A tryptophan on a helix of the target, with an arginine beside it, is the landmark of this binding site, which extends across to a loop bearing a methionine and a serine. The target is a histidine triad (Hit) protein from Negativicutes, or possibly one domain of it.

Target sequence: MCLTCKIISTEINPPGGIIYQDRRVILHHCLDINIPGYLILSPLRHTTQYQDLTGVELAVIHTTLQQAAAILQQLPGVEKIYICSLGEETTHFHFHVFPRYRWMLNEPDEAIRTDGKIDGAKLFSFMRVKHKISPAGMLSSTIFAAAEDLRNQICISDGGAE

The starting design, a 90-residue minibinder: GVTLREGDFEVRVYPNQSEKYFYVNVEVFRNGERVIYEPHEVSKEYLEKHGSYTFEMRFWFGNEIYEVTVVVERVSEDEVRLRASIRRLN

The binder meets the site with its β-strands. Its Tyr23 and Pro39 rest against that tryptophan, target Trp103, while its Tyr21 and Glu41 engage target Arg102. Several hydrophobic binder residues gather around target Met138, and binder Glu38 hydrogen bonds to target Ser140 and Thr142. All structures and binding outcomes here are computed, and none is measured.

The first design combines Y21T, Y23F and R58K, and predicted binding is greatly reduced. In the starting design, binder Tyr21 hydrogen bonds to target Arg102, Tyr23 lies against target Trp103 and Asn106, and Arg58 holds target Ser141 through its backbone. The variant cannot be placed reliably, so the loss cannot be traced to any one mutation.

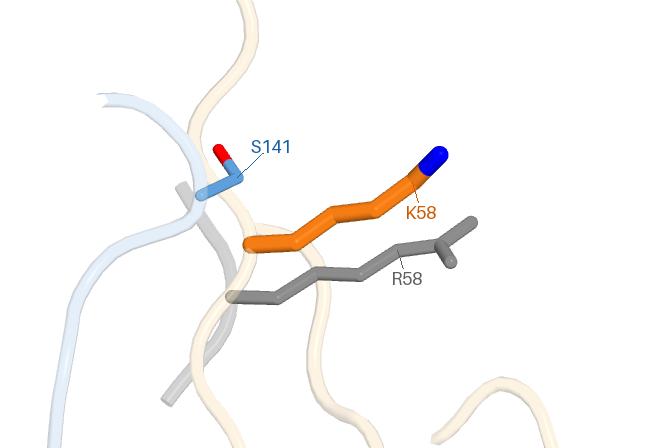
R58K beside target Ser141, with the old side chain in gray, the new one in orange and the target in blue. Dashes in these pictures mark polar contacts in a single prediction; a bond that most other predictions lack is treated as absent in the text.

With R58K alone, predicted binding is essentially unchanged. Lysine keeps both backbone hydrogen bonds to target Ser141, which need no particular side chain. That points to one or both tyrosine mutations as the likely cause of the previous loss. The starting design remains the running best.

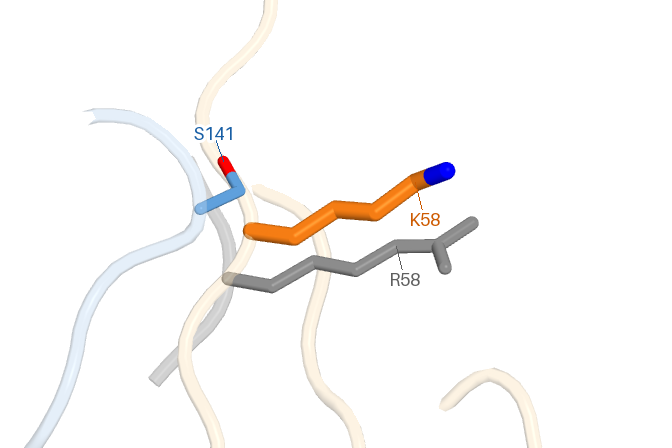
R58K on the binder, shown with target Ser141.

Y21A, R34E and F59E together sharply reduce predicted binding, and no dependable pose emerges. They remove the binder's ring against target Arg102, its hydrogen bond donor to the backbone of target Lys130, and a ring against target Met138. Glutamate is a poor substitute for either a donor or a hydrophobic surface, so all three mutations are plausible causes.

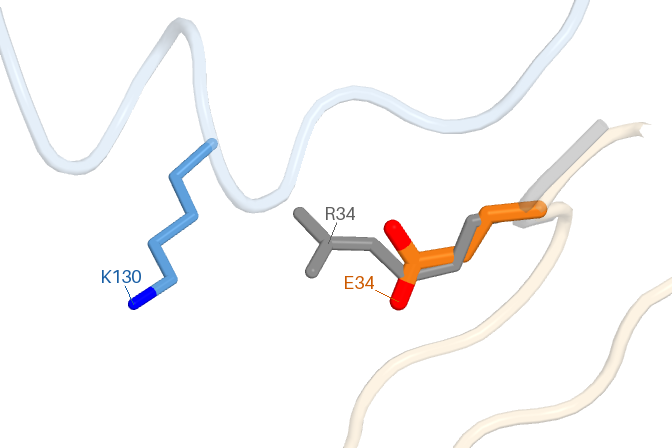
R34E near target Lys130, with the variant overlaid on the earlier design's pose.

Y37R leaves predicted binding about the same. Like the tyrosine, the arginine lies along target Lys130 and His131 and keeps a backbone hydrogen bond to His131. It adds a backbone bond to target Asn34, but also brings a positive charge close to Lys130. The two effects may cancel, and the mutation is not kept.

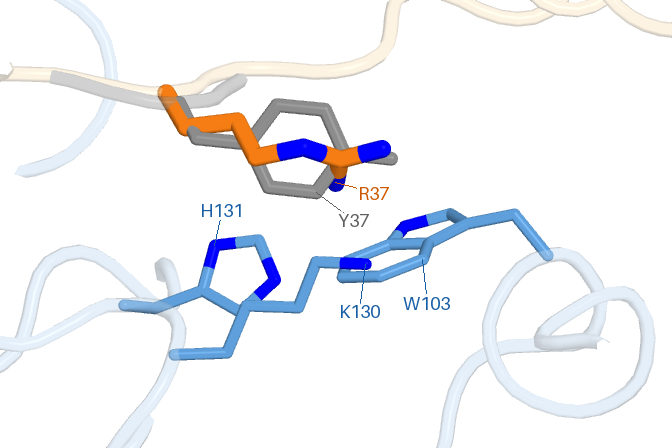
Y37R among target Trp103, Lys130 and His131.

The next design carries R34Y, E38K and E41D, and its predicted binding is much reduced. Each mutation alters a polar contact: binder Arg34 with the backbone of target Lys130, Glu38 with target Ser140 and Thr142, and Glu41 with target Arg102. Lysine cannot accept hydrogen bonds as glutamate does, and aspartate has less reach, but without a trustworthy pose these explanations remain guesses.

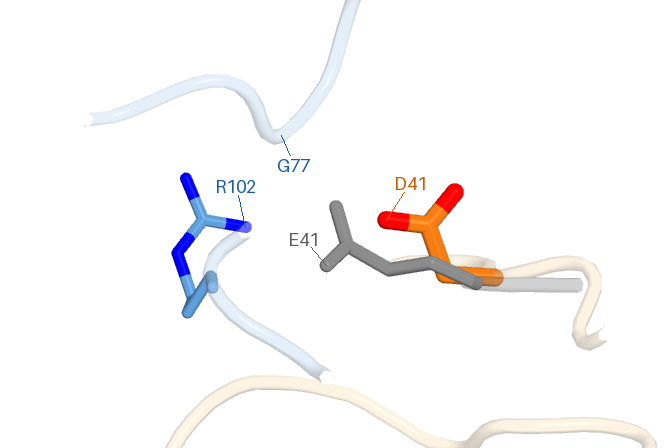
E41D with target Gly77 and Arg102, superimposed on the earlier design's pose.

With P39V, M57I and R58M, predicted binding is greatly improved. Binder Val39 still contacts target Trp103. Ile57 gives up the methionine's contact with target Ser140 and only grazes Ser141 and Thr142, while binder Met58 keeps the backbone bonds to target Ser141 and now also packs against it. New backbone hydrogen bonds join binder Val35 to target Ser134 and binder Tyr37 to target Asn34.

Valine suits a β-strand better than proline, so the strand may settle more closely against the target, although no mutation is isolated here. All three are carried forward in the new running best.

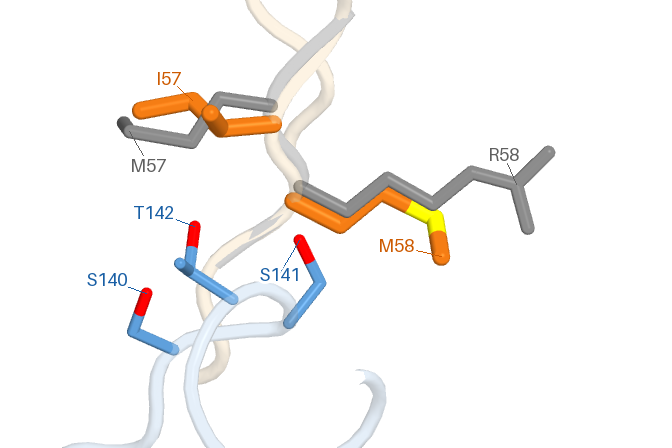
R58M and M57I with target Ser140, Ser141 and Thr142.

Adding Y23W, I36Y and F61M strongly reduces predicted binding. In the running best, binder Tyr23 fits against target Arg102, Trp103 and Asn106, and binder Ile36 and Phe61 both touch target Met138. Two side chains grow and the third loses its ring, so crowding or lost packing could be responsible. The variant's placement is too uncertain to tell.

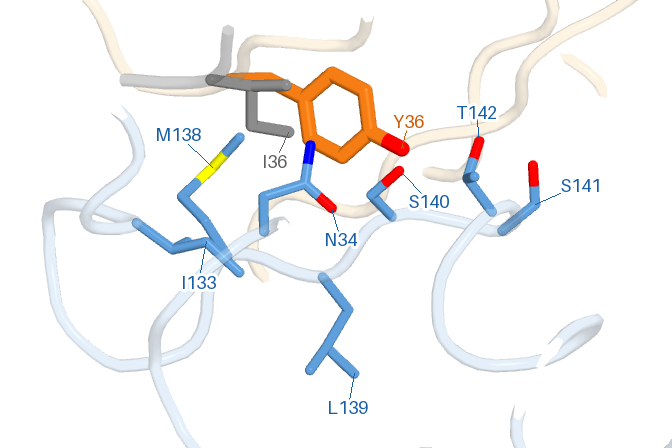
I36Y on the earlier design's pose, with target Asn34, Ile133 and Met138 through Thr142.

The single mutation V39L reduces predicted binding by a wide margin. Leucine still touches target Trp103, but the backbone hydrogen bond between binder Val35 and target Ser134 disappears. One reading is that the longer side chain nudges the strand out of position. Even one extra carbon can matter where a residue meets a large, rigid ring.

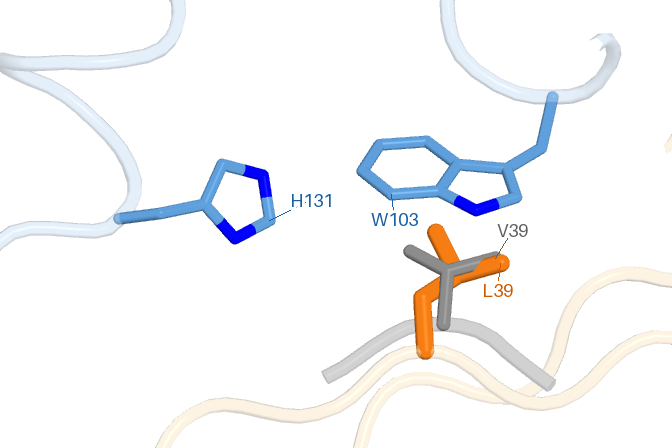
V39L next to target Trp103 and His131.

Y21E, I36F and F61K come next, and predicted binding is severely reduced, with no credible pose. Binder Tyr21 had both packed against and hydrogen bonded to target Arg102, and offering an opposite charge does not rescue this combination. Around target Met138, a bulkier ring and a charged lysine replace two hydrophobic partners, which may disrupt that patch.

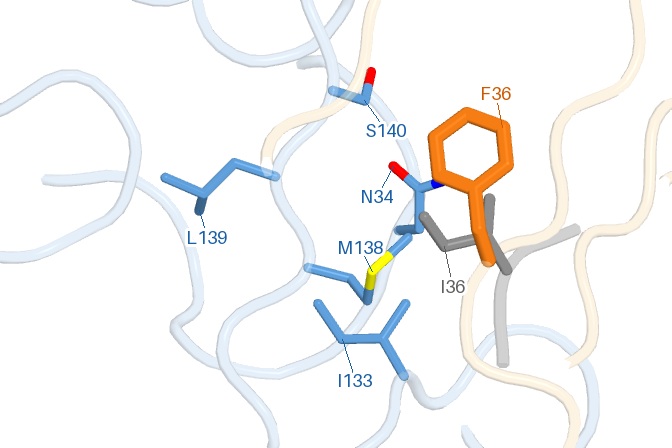
I36F with target Asn34, Ile133, Met138, Leu139 and Ser140.

On its own, E41L greatly reduces predicted binding. Binder Glu41 forms a salt bridge with target Arg102, and with leucine there the complex can no longer be modelled with confidence. Leucine is of similar size but uncharged, which suggests that the charge pair helps anchor the binder.

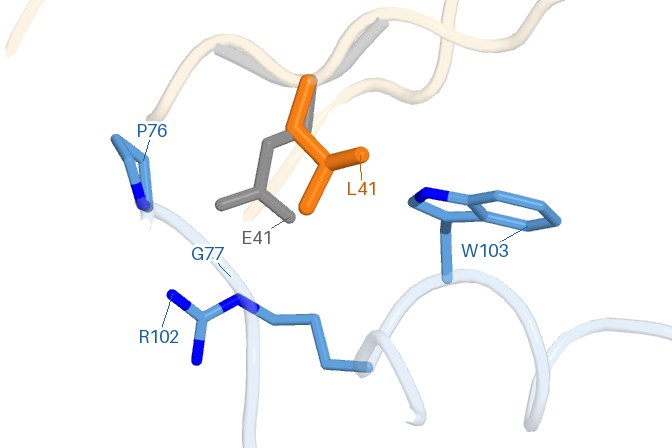
E41L overlaid on the earlier design's pose, near target Pro76, Gly77, Arg102 and Trp103.

For the design with F9V, E38H and V39M, predicted binding is again heavily reduced, and its position on the target is unresolved. Previously, binder Phe9 touched target Met138, Glu38 hydrogen bonded to target Asn34, Ser140 and Thr142, and binder Val39 met target Trp103. Methionine may be too long, as leucine seemed to be, but losing the ring or the carboxylate could matter as much.

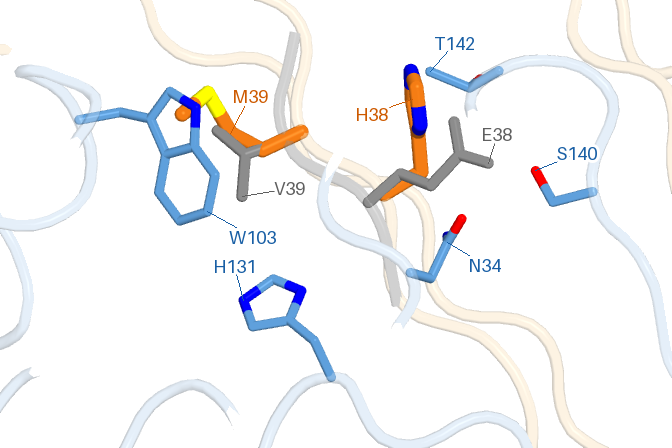
E38H and V39M on the earlier design's pose, with target Asn34, Trp103, His131, Ser140 and Thr142.

Combining E33D, V39A and E41R leaves predicted binding far below the running best. The mutations shorten the binder's hydrogen bond partner for target Ser134, shrink its contact with target Trp103, and reverse the charge facing target Arg102. No reliable pose is available. Given the E41L result, the lost salt bridge is a likely contributor, though the other two mutations are not cleared.

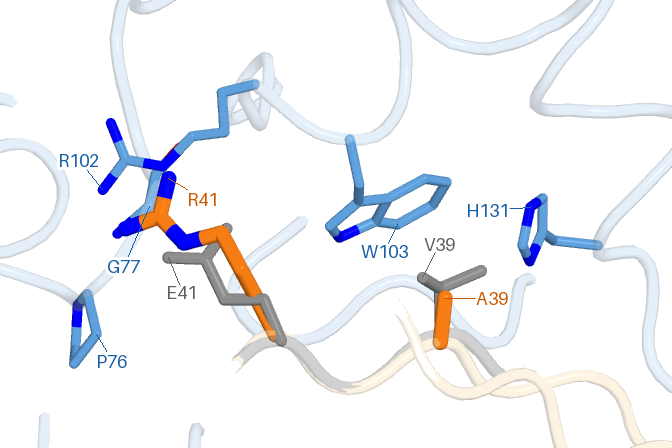
E41R and V39A on the earlier design's pose, with target Pro76, Gly77, Arg102, Trp103 and His131.

N16D improves predicted binding. Binder Asn16 only brushed target Asn106, whereas aspartate forms a hydrogen bond to it, plausibly because a carboxylate is a stronger acceptor for the amide. Contacts shift elsewhere too: the backbone bond to target Ser134 passes from binder Val35 to Arg34, binder Phe59 gains contact with target Ser140, and binder Phe9 leaves target Met138. This design becomes the running best.

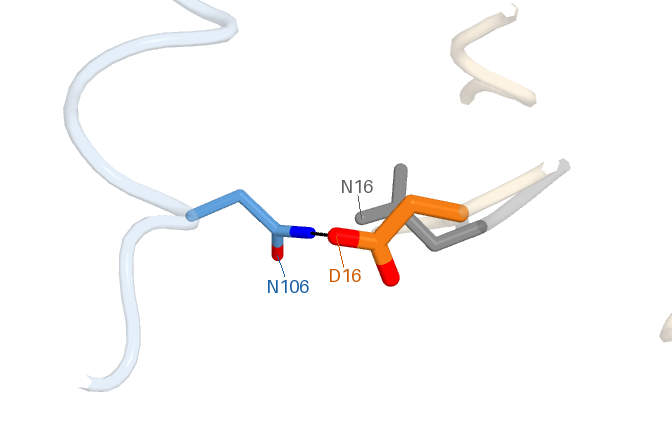
N16D beside target Asn106.

After W60K, predicted binding is effectively unchanged. Lysine loses the tryptophan's packing against target Ser140 and Ser141, but retains the contact and backbone hydrogen bond with target Leu139. New contacts elsewhere, including a hydrogen bond from binder Glu33 to target Ser134, may compensate. The large ring appears dispensable, though the running best keeps it.

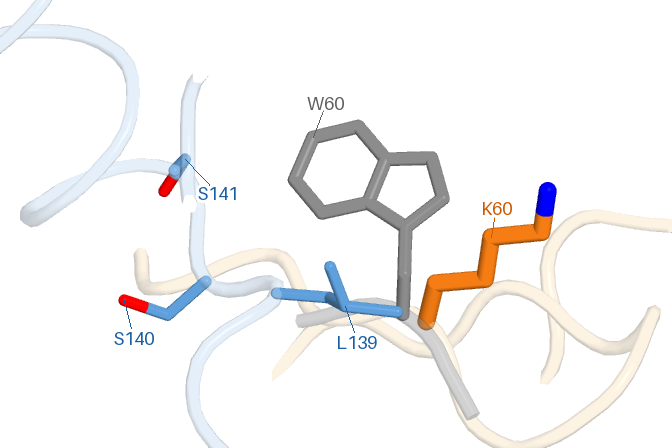
W60K with target Leu139, Ser140 and Ser141.

Y53K, D78N and I86L make no appreciable difference to predicted binding. None of these binder positions has a consistent contact with the target before or after, which probably explains the tolerance. Binder His40 picks up a contact with target Thr142 while Phe59 loses its contact with target Ser140. The mutations are not carried forward.

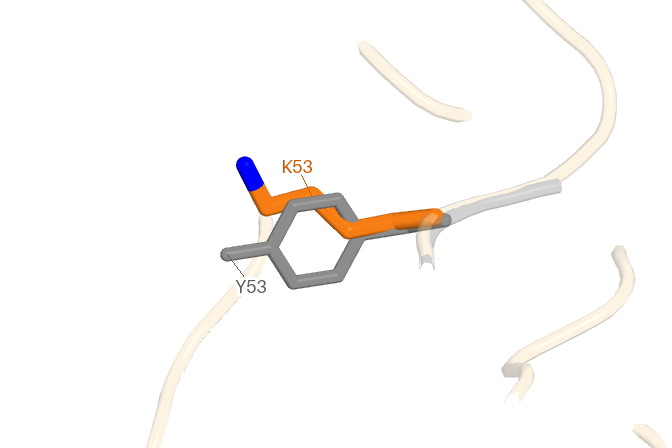
Y53K on the binder, with no target residue near enough to draw.

With Y23Q, predicted binding stays about level. Glutamine still lies against target Trp103, and it replaces the tyrosine's packing against target Asn106 with a hydrogen bond. An aromatic ring thus seems unnecessary here if the side chain can serve both neighbours. The running best retains Tyr23.

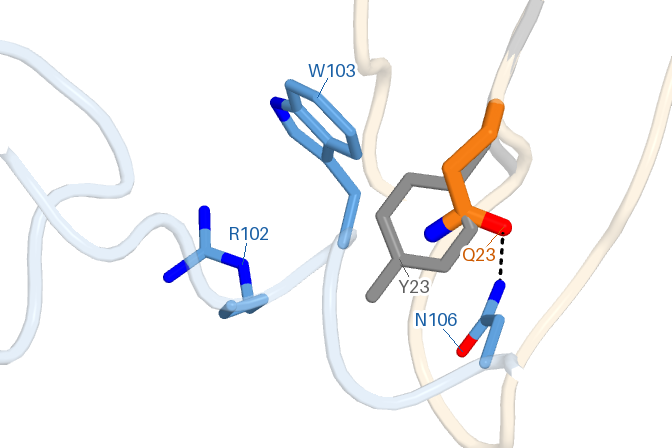
Y23Q facing target Arg102, Trp103 and Asn106.

A design with Y21D, I36L and E38N shows greatly reduced predicted binding and no settled pose. In the running best, binder Ile36 makes only glancing contacts, whereas Tyr21 rests on target Arg102 and Glu38 hydrogen bonds to target Ser140 and Thr142. Shortening those two side chains is the more obvious suspect, but their effects cannot be separated from that of the leucine.

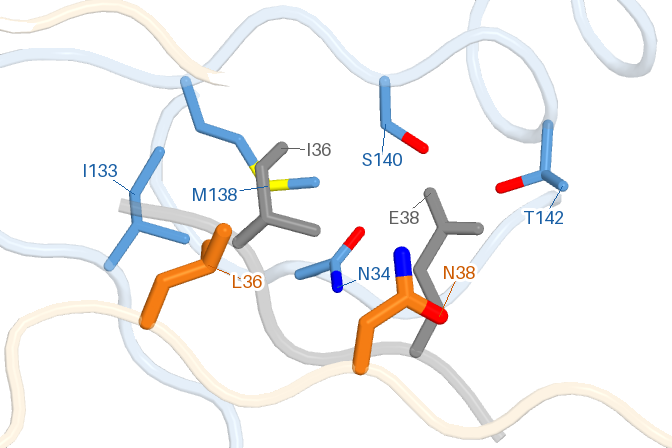
I36L and E38N on the earlier design's pose, with target Asn34, Ile133, Met138, Ser140 and Thr142.

E38L by itself sharply reduces predicted binding. The hydrogen bonds to target Ser140 and Thr142 vanish, and leucine merely skims target Asn34, His131 and Thr142. The backbone bond to target Ser134 also moves back from binder Arg34 to Val35. This hydroxyl-bearing patch appears to need an acceptor, which a hydrocarbon side chain cannot supply.

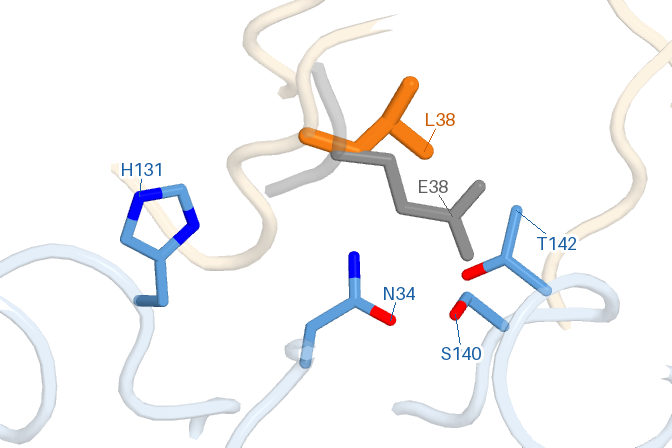
E38L with target Asn34, His131, Ser140 and Thr142.

The best design overall carries N16D, P39V, M57I and R58M. Its predicted binding is greatly improved over the start, and its interface is modelled with confidence.

Final sequence: GVTLREGDFEVRVYPDQSEKYFYVNVEVFRNGERVIYEVHEVSKEYLEKHGSYTFEIMFWFGNEIYEVTVVVERVSEDEVRLRASIRRLN

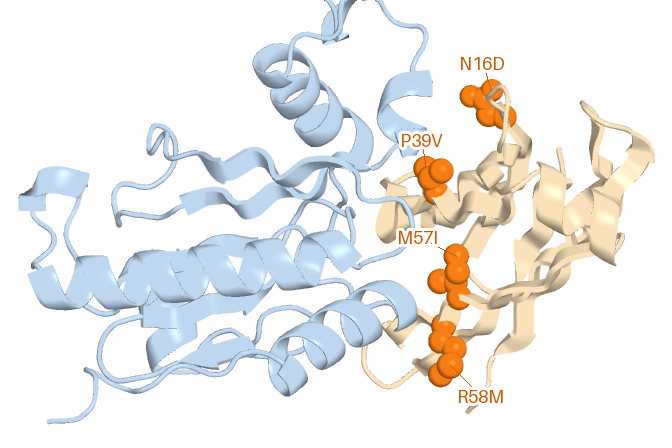
The whole final complex, with the target in pale blue, the binder in pale orange and the side chains that differ from the start as orange spheres.

Against this target, the predictions favor a binder with two glutamate anchors: Glu41 paired with target Arg102, and Glu38 hydrogen bonded to target Ser140 and Thr142. A third carboxylate, binder Asp16, adds a smaller predicted gain at target Asn106. They also favor a compact valine at binder position 39 against target Trp103, together with Ile57 and Met58, a trio whose benefit is known only as a group.

Backbone hydrogen bonds from binder positions 34, 37, 58 and 60 carry much of the remaining interface, and the last three each tolerate a different long side chain, just as position 23 tolerates glutamine. Binder Tyr21 and the hydrophobic residues near target Met138 are worth keeping, although that evidence comes only from combined mutations. The clearest things to avoid are replacing either glutamate anchor with a hydrophobic residue and lengthening the side chain at position 39.